# Shaping a minibinder against NolR

The target, nodulation protein NolR from Hyphomicrobiales: MNFRMEHTMQPLPPEKHEDAEIAAGFLSAMANPKRLLILDSLVKEEMAVGALAHKVGLSQSALSQHLSKLRAQNLVSTRRDAQTIYYSSSSDAVLKILGALSDIYGDDTDAVEEKPLVRKSA

The starting design, a 71-residue minibinder: SLEDYMKKLKKAAKKGNKKKFAKIADEAFNYIQKNADKLDEEDADLAWEIFMYIDGFFMYKAENGWDDDDQ

The binder's helix 3 lay across the site, from NolR's strand residues Arg80, Ile85 and Tyr87 to a helical surface bearing Ser64, Gln65, Ser68, Lys69 and Arg71. Its helix 2 met NolR's Gln60 and Ser61 and reached Gln83 in a loop.

All structures and binding outcomes here were predicted by computer, not measured. Each design was built on and compared with the best one so far, called the reference. Mutations always refer to the binder.

## Along helix 3

The first design, I54K, was predicted to impair binding. Ile54, in helix 3, only grazed NolR's Ser64, and the lysine variant could not be placed reliably on the target. The isoleucine may matter more to the binder's own packing, where a charge would be unwelcome.

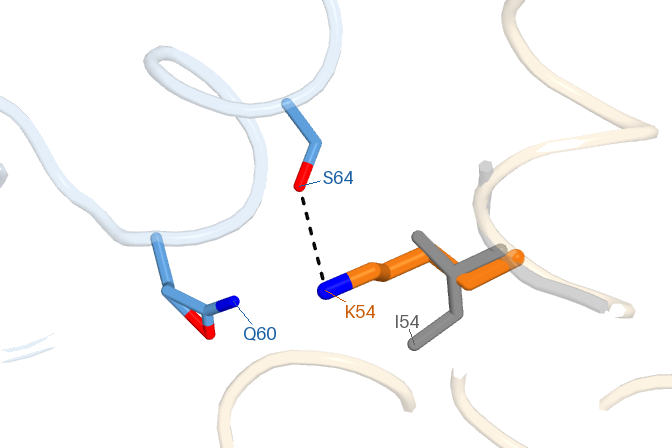
I54K near NolR's Gln60 and Ser64, with the old side chain gray, the new one orange and target residues blue. Throughout, dashed lines are the polar contacts of just the one model drawn; the text goes by what most predictions agree on, which may be fewer bonds.

A44I with F58E also ranked lower. Ala44 had rested against NolR's Ala82 and Gln83, while Phe58 covered its Ser64 and Gln65. No dependable complex emerged. Trading an aromatic surface for a carboxylate could be costly, but so could crowding the loop with isoleucine.

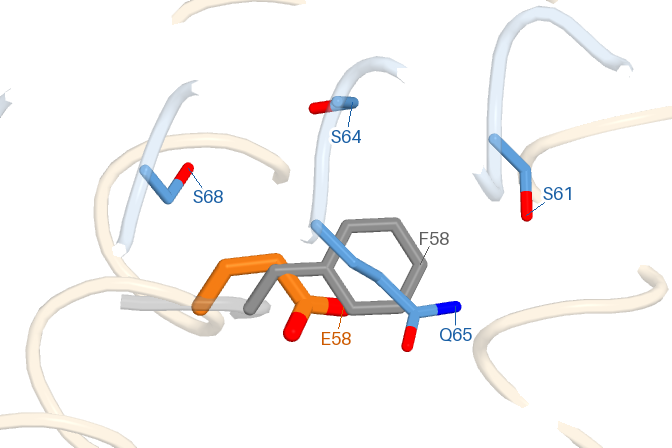
F58E beside NolR's Ser61, Ser64, Gln65 and Ser68.

Combining K18Y, M59W and A62E lowered predicted affinity. In the reference, helix 2's Lys18 hydrogen-bonded to NolR's Gln65, Met59 lay against its Arg71 and Ala72, and Ala62 touched its Lys69. A glutamate might have paired with that lysine, but the variant's position was too uncertain to tell.

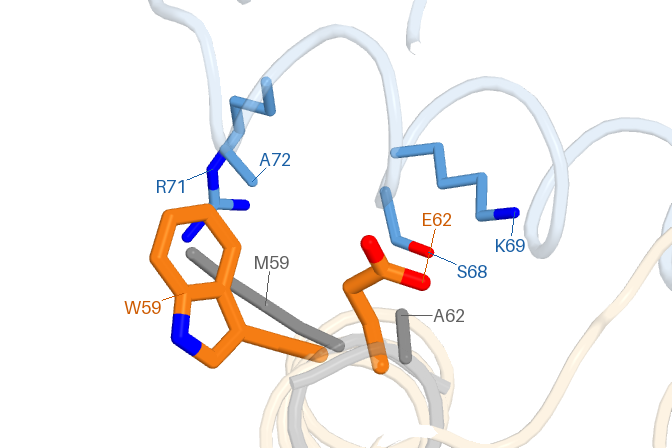
M59W and A62E with NolR's Ser68, Lys69, Arg71 and Ala72.

The design carrying D45G, I54A and A62L was expected to be a much weaker binder, and it had no trustworthy pose. Glycine removed the carboxylate that bridged Asp45 to NolR's Arg80, and it tends to loosen helices. Alanine shrank position 54, while leucine added bulk opposite NolR's Lys69. Their effects could not be separated.

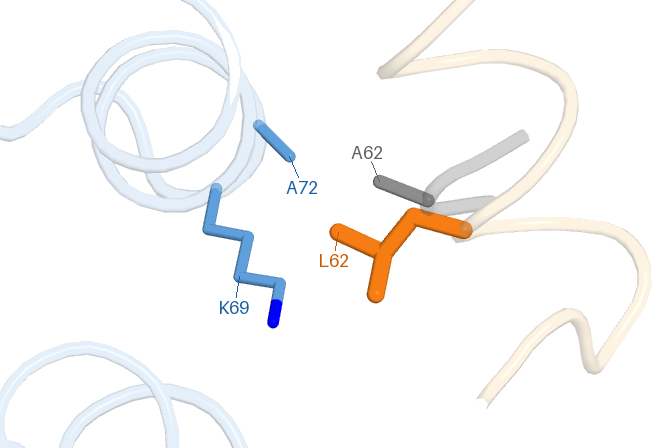
A62L next to NolR's Lys69 and Ala72.

The calculation disfavored A44R, W48Y and F51N together. Trp48 had packed against NolR's Arg80 and Ile85, and Phe51 against its Ile85 and Tyr87. Both became smaller and more polar as a long, charged residue arrived at position 44. With the binding mode unresolved, no single mutation could be blamed.

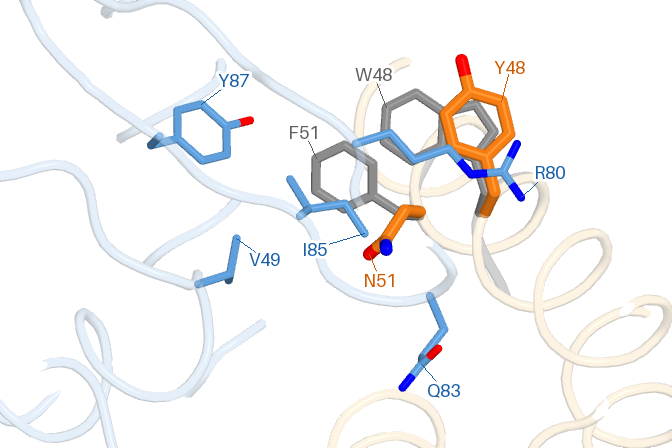
W48Y and F51N, overlaid on the earlier design's pose, with NolR's Val49, Arg80, Gln83, Ile85 and Tyr87.

Predicted affinity fell sharply with L39A, D45T and I54R, and again no clear complex formed. Leu39, in the loop before helix 3, had leaned on NolR's Gln83, and threonine could not replace Asp45's salt bridge. Every design that replaced Ile54 ranked lower, which suggests a structural role, although only the lysine was tested alone.

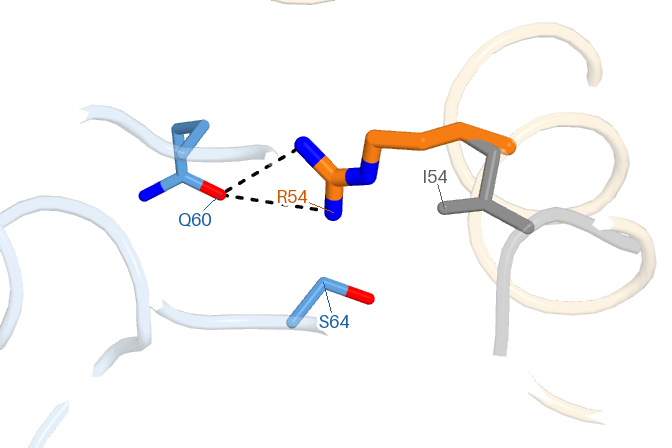
I54R near NolR's Gln60 and Ser64.

A22R plus D55N was predicted to weaken binding. Ala22's backbone had hydrogen-bonded to NolR's Ser61, and Asp55 had hydrogen-bonded to its Ser68 and paired with its Arg71. The variant's placement was uncertain. Asparagine keeps aspartate's shape without its charge, so a lost salt bridge is a plausible cause, as is arginine's bulk on helix 2.

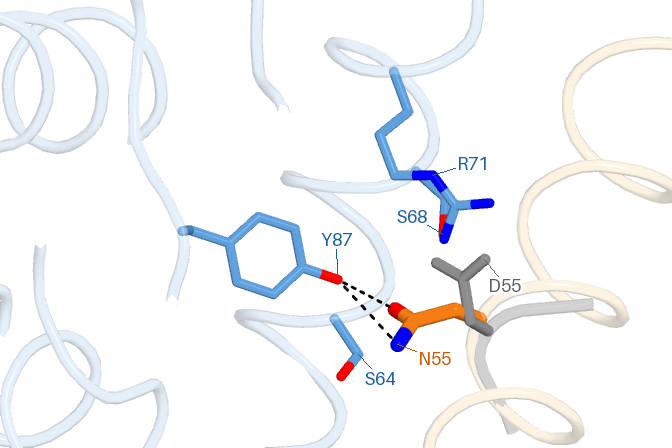
D55N among NolR's Ser64, Ser68, Arg71 and Tyr87.

## Around Arg80 and the Gln83 loop

D45E, W48Y and F51S together left predicted affinity about the same, so the starting design remained the reference. Glu45 kept the salt bridge to NolR's Arg80, and Tyr48 still packed against Arg80 and Ile85, whereas Ser51 only brushed Ile85. Elsewhere, Met59 gained contact with NolR's Ser68 and Ala44 lost contact with its Gln83. An acid and an aromatic ring seemed sufficient for this patch.

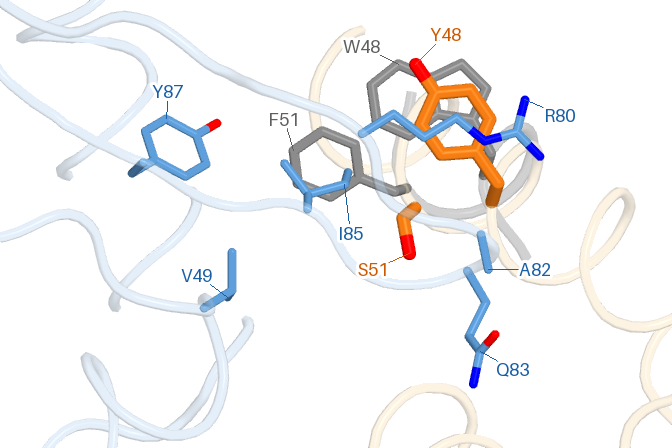
W48Y and F51S facing NolR's Val49, Arg80, Ala82, Gln83, Ile85 and Tyr87.

A44K with A62L was predicted to improve binding and became the reference. Lys44 stayed against NolR's Ala82, gave up alanine's contact with Gln83 and hydrogen-bonded through its backbone to Arg80. Leu62 packed against NolR's Lys69 as alanine had, perhaps covering more of the lysine's hydrocarbon stem. Either mutation, or both, could account for the gain.

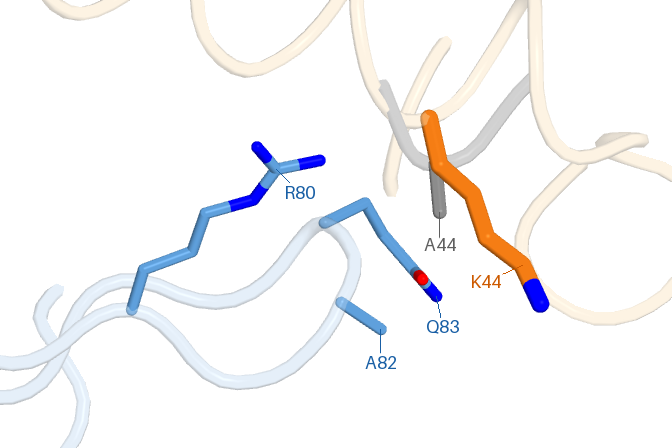
A44K beside NolR's Arg80, Ala82 and Gln83.

The next design, A36L, ranked lower. Ala36, in helix 2, had only skimmed NolR's Gln83, while leucine packed against it and made a backbone hydrogen bond. Farther along the interface, however, Asp55 lost its hydrogen bonding to NolR's Ser68. The larger side chain may have shifted the binder, gaining at the edge and losing in the middle.

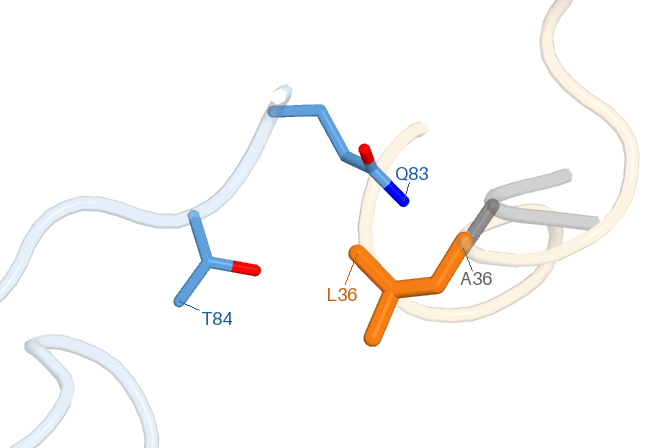
A36L with NolR's Gln83 and Thr84.

## The serines and Arg71

With M59D, predicted affinity was higher, and this design became the reference. Met59 had packed against NolR's Ser68 and Ala72. Aspartate instead hydrogen-bonded to Ser68 and formed a salt bridge with Arg71, probably a better match for a polar, positive surface.

Other contacts shifted too. Asp55 gained a hydrogen bond to NolR's Ser64 and Phe51 reached its Gln83, while Ile32 left Gln83 and the backbone bonds from Lys44 to Arg80 and Asp55 to Ser68 disappeared.

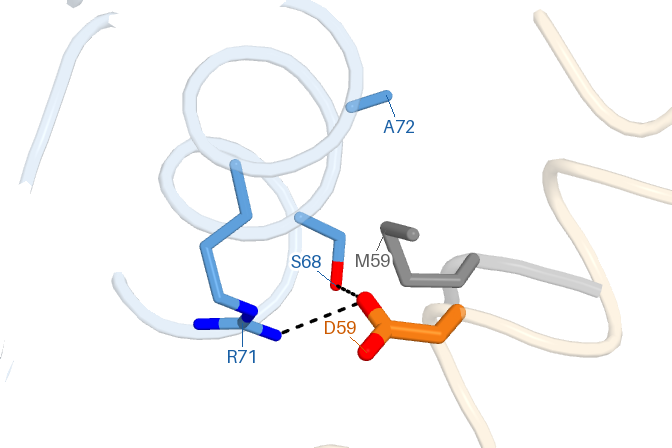
M59D beside NolR's Ser68, Arg71 and Ala72.

D26E, K44R and D55S were strongly disfavored by the calculation. On helix 2, Glu26 still bonded to the backbone of NolR's Gln60 and Ser61 but lost aspartate's hydrogen bonds to the Ser59 and Ser61 side chains. Arg44 touched NolR's Gln83 just as lysine had. Ser55 gave up the salt bridge to NolR's Arg71 and the hydrogen bonds to its Ser64 and Tyr87.

Gln33 gained a hydrogen bond to NolR's Gln60, evidently too little to compensate. The contacts point toward the replaced aspartates without showing which mattered more.

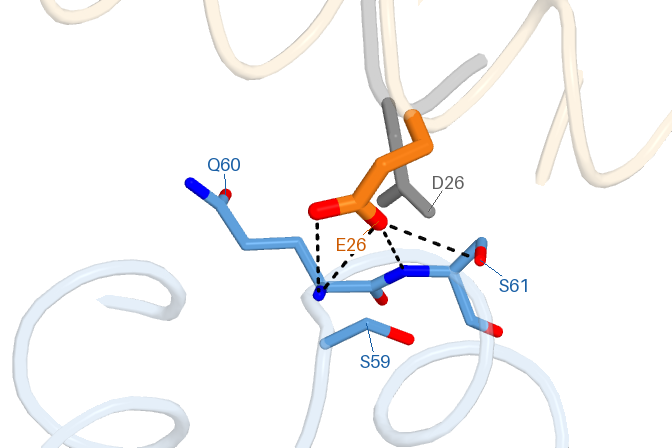
D26E against NolR's Ser59, Gln60 and Ser61.

On its own, W66V was predicted to impair binding severely. Trp66, in the loop after helix 3, had no persistent contact with NolR, yet the valine variant could not be positioned with confidence. Interface contacts do not explain this. The large ring may support the binder's fold or hold its tail in place.

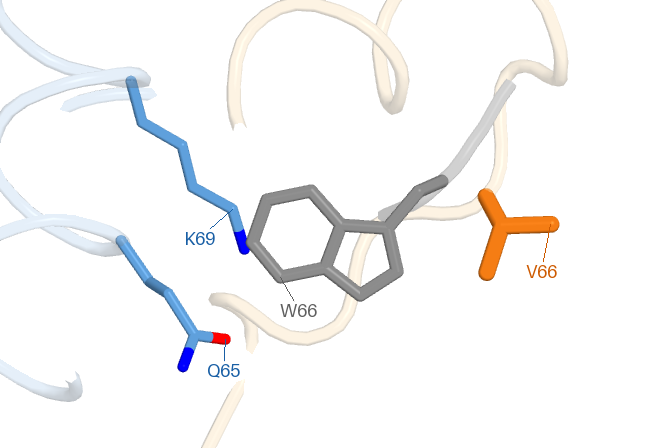
W66V, overlaid on the earlier design's pose, near NolR's Gln65 and Lys69.

## The Ile85 patch and the binder's tail

F51W made little difference to the ranking and was not kept. Phe51 had packed against NolR's Gln83 and Ile85. Tryptophan packed against Val49 and Ile85 and hydrogen-bonded to Gln83's backbone. Met52 also reached NolR's Ile85 and Gln33 bonded to its Gln60, but Asp26 lost its bond to Ser59, so gains and losses may have cancelled.

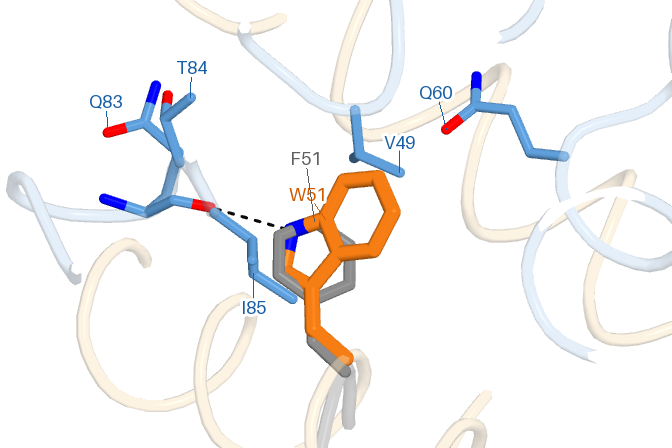
F51W among NolR's Val49, Gln60, Gln83, Thr84 and Ile85.

F51N, this time alone, was expected to give a stronger binder and became the reference. Asparagine kept the contact with NolR's Ile85 and hydrogen-bonded to Gln83's backbone. Ala47 and Trp48 now touched Gln83 and Met52 touched Ile85, although Phe29 lost contact with NolR's Ser61.

Tryptophan had made a similar bond without benefit, so asparagine's smaller size may have helped helix 3 settle closer. Its earlier poor showing came with other mutations and a different reference.

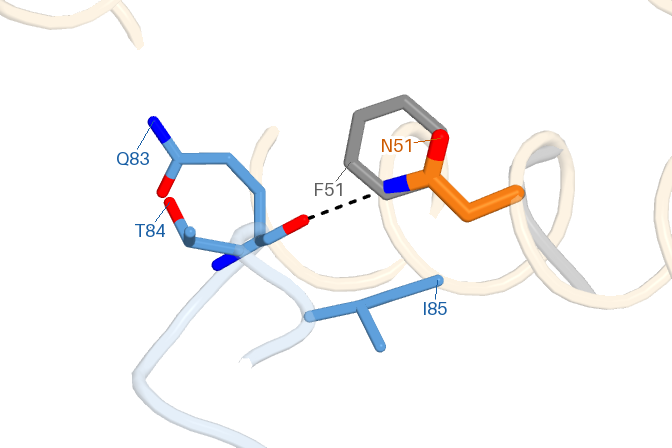
F51N next to NolR's Gln83, Thr84 and Ile85.

Predicted affinity was essentially unchanged by D70T, and the reference stayed. Asp70, in the tail, had no lasting partner on the target, while Thr70 hydrogen-bonded through its backbone to NolR's His66. Such a bond on a presumably mobile tail may be worth little.

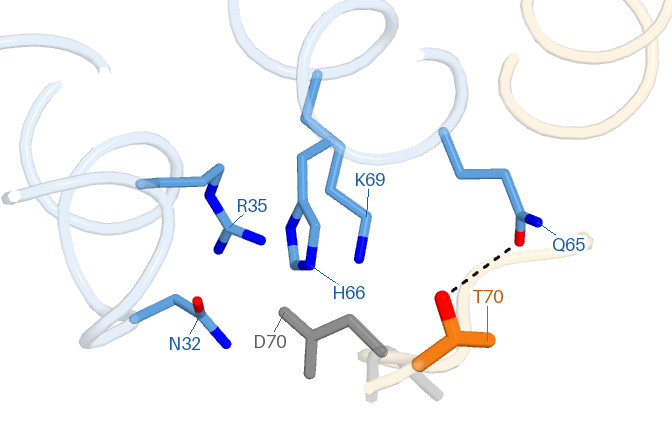
D70T near NolR's Asn32, Arg35, Gln65, His66 and Lys69.

The calculation disfavored D45P. Asp45's salt bridge with NolR's Arg80 gave way to a glancing contact. Proline can also strain a helix, but the lost charge fits the wider pattern: the design with glutamate here held its rank, while those with glycine or threonine fell.

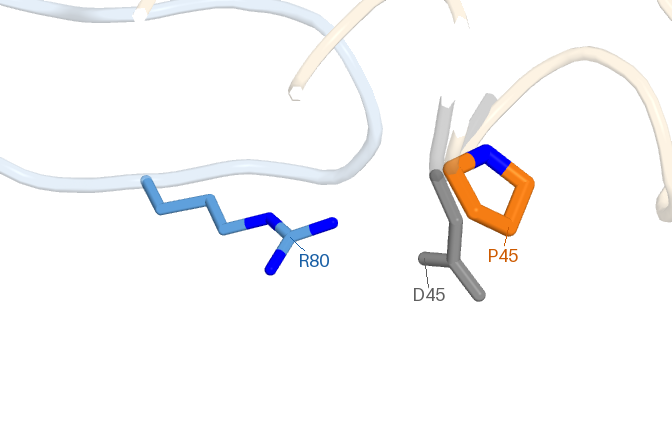
D45P opposite NolR's Arg80.

Q33D, W48Y and D68P together ranked higher and formed the new reference. Helix 2's Gln33 had only grazed NolR's Gln60, and aspartate made no consistent contact. Tyr48 kept tryptophan's packing against NolR's Arg80 and Ile85 but not against Gln83 or Thr84. In the tail, where Asp68 had lacked a stable partner, Pro68 settled against NolR's Gln65 and Lys69.

Asn51 lost its hydrogen bond to NolR's Gln83, and Met52 drew away from its Ile85. Proline may have stiffened the tail in a useful position, but none of these mutations was tested alone.

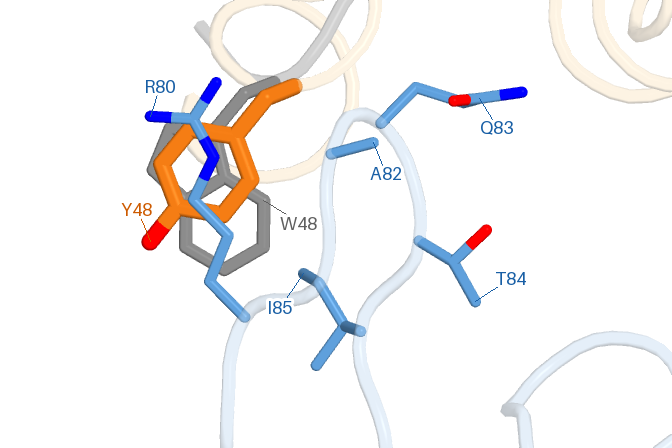
W48Y with NolR's Arg80, Ala82, Gln83, Thr84 and Ile85.

D59E was predicted to impair binding and was not adopted. Asp59 had hydrogen-bonded to NolR's Ser68 and paired with its Arg71, whereas glutamate only brushed them. Asp33 gained a hydrogen bond to NolR's Gln60 without making up the difference. Since the charge was unchanged, the extra methylene probably put the carboxylate out of register.

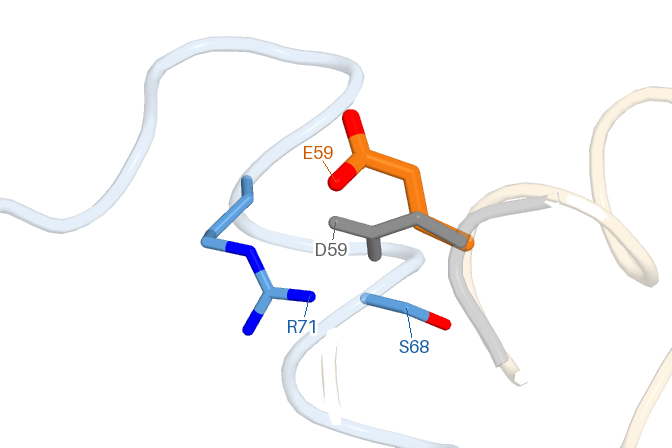
D59E beside NolR's Ser68 and Arg71.

## What NolR asks of a binder

The best design overall carried Q33D, A44K, W48Y, F51N, M59D, A62L and D68P: SLEDYMKKLKKAAKKGNKKKFAKIADEAFNYIDKNADKLDEEDKDLAYEINMYIDGFFDYKLENGWDPDDQ

It ranked far higher than the starting design, and its interface was predicted with confidence.

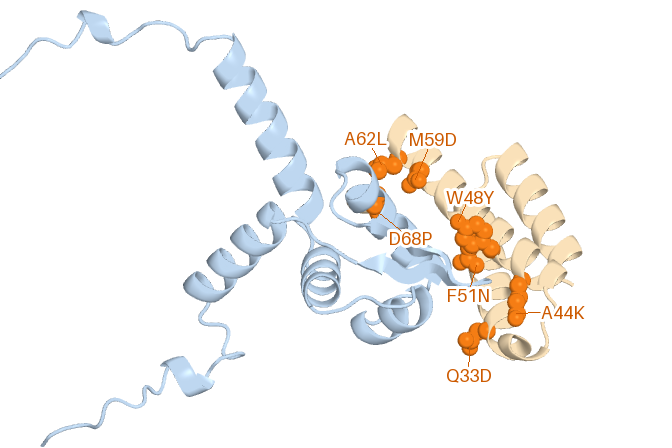
The final complex, with NolR pale blue, the binder pale orange and side chains that differ from the start as orange spheres.

The predictions favor acids placed precisely against NolR's arginines and serines. Binder Asp45 paired with Arg80, Asp55 and Asp59 with Arg71, and Asp26 hydrogen-bonded along the target's Ser59 to Ser61. Glutamate appeared acceptable at position 45, but position 59 preferred aspartate's shorter reach. In the binder's tail, Asp67 and Asp69 paired with NolR's Lys69, and Asp69 also reached its Asn32 and Arg35, though neither aspartate was varied.

Between these charges, the favored design had an aromatic ring at position 48 over NolR's Arg80 and Ile85, and a compact asparagine at 51. Phe29 covered the target's Gln60, Phe58 its Ser64 and Gln65, and Leu62 and Pro68 its Lys69. The evidence for individual side chains is firmest for Asn51 and Asp59, each introduced alone.

The calculations argue against removing the acids at 45 and 55, lengthening Asp59 or putting leucine at 36. They also favor keeping Ile54 and Trp66, which made little direct contact with NolR but may hold the binder in the shape that the site requires.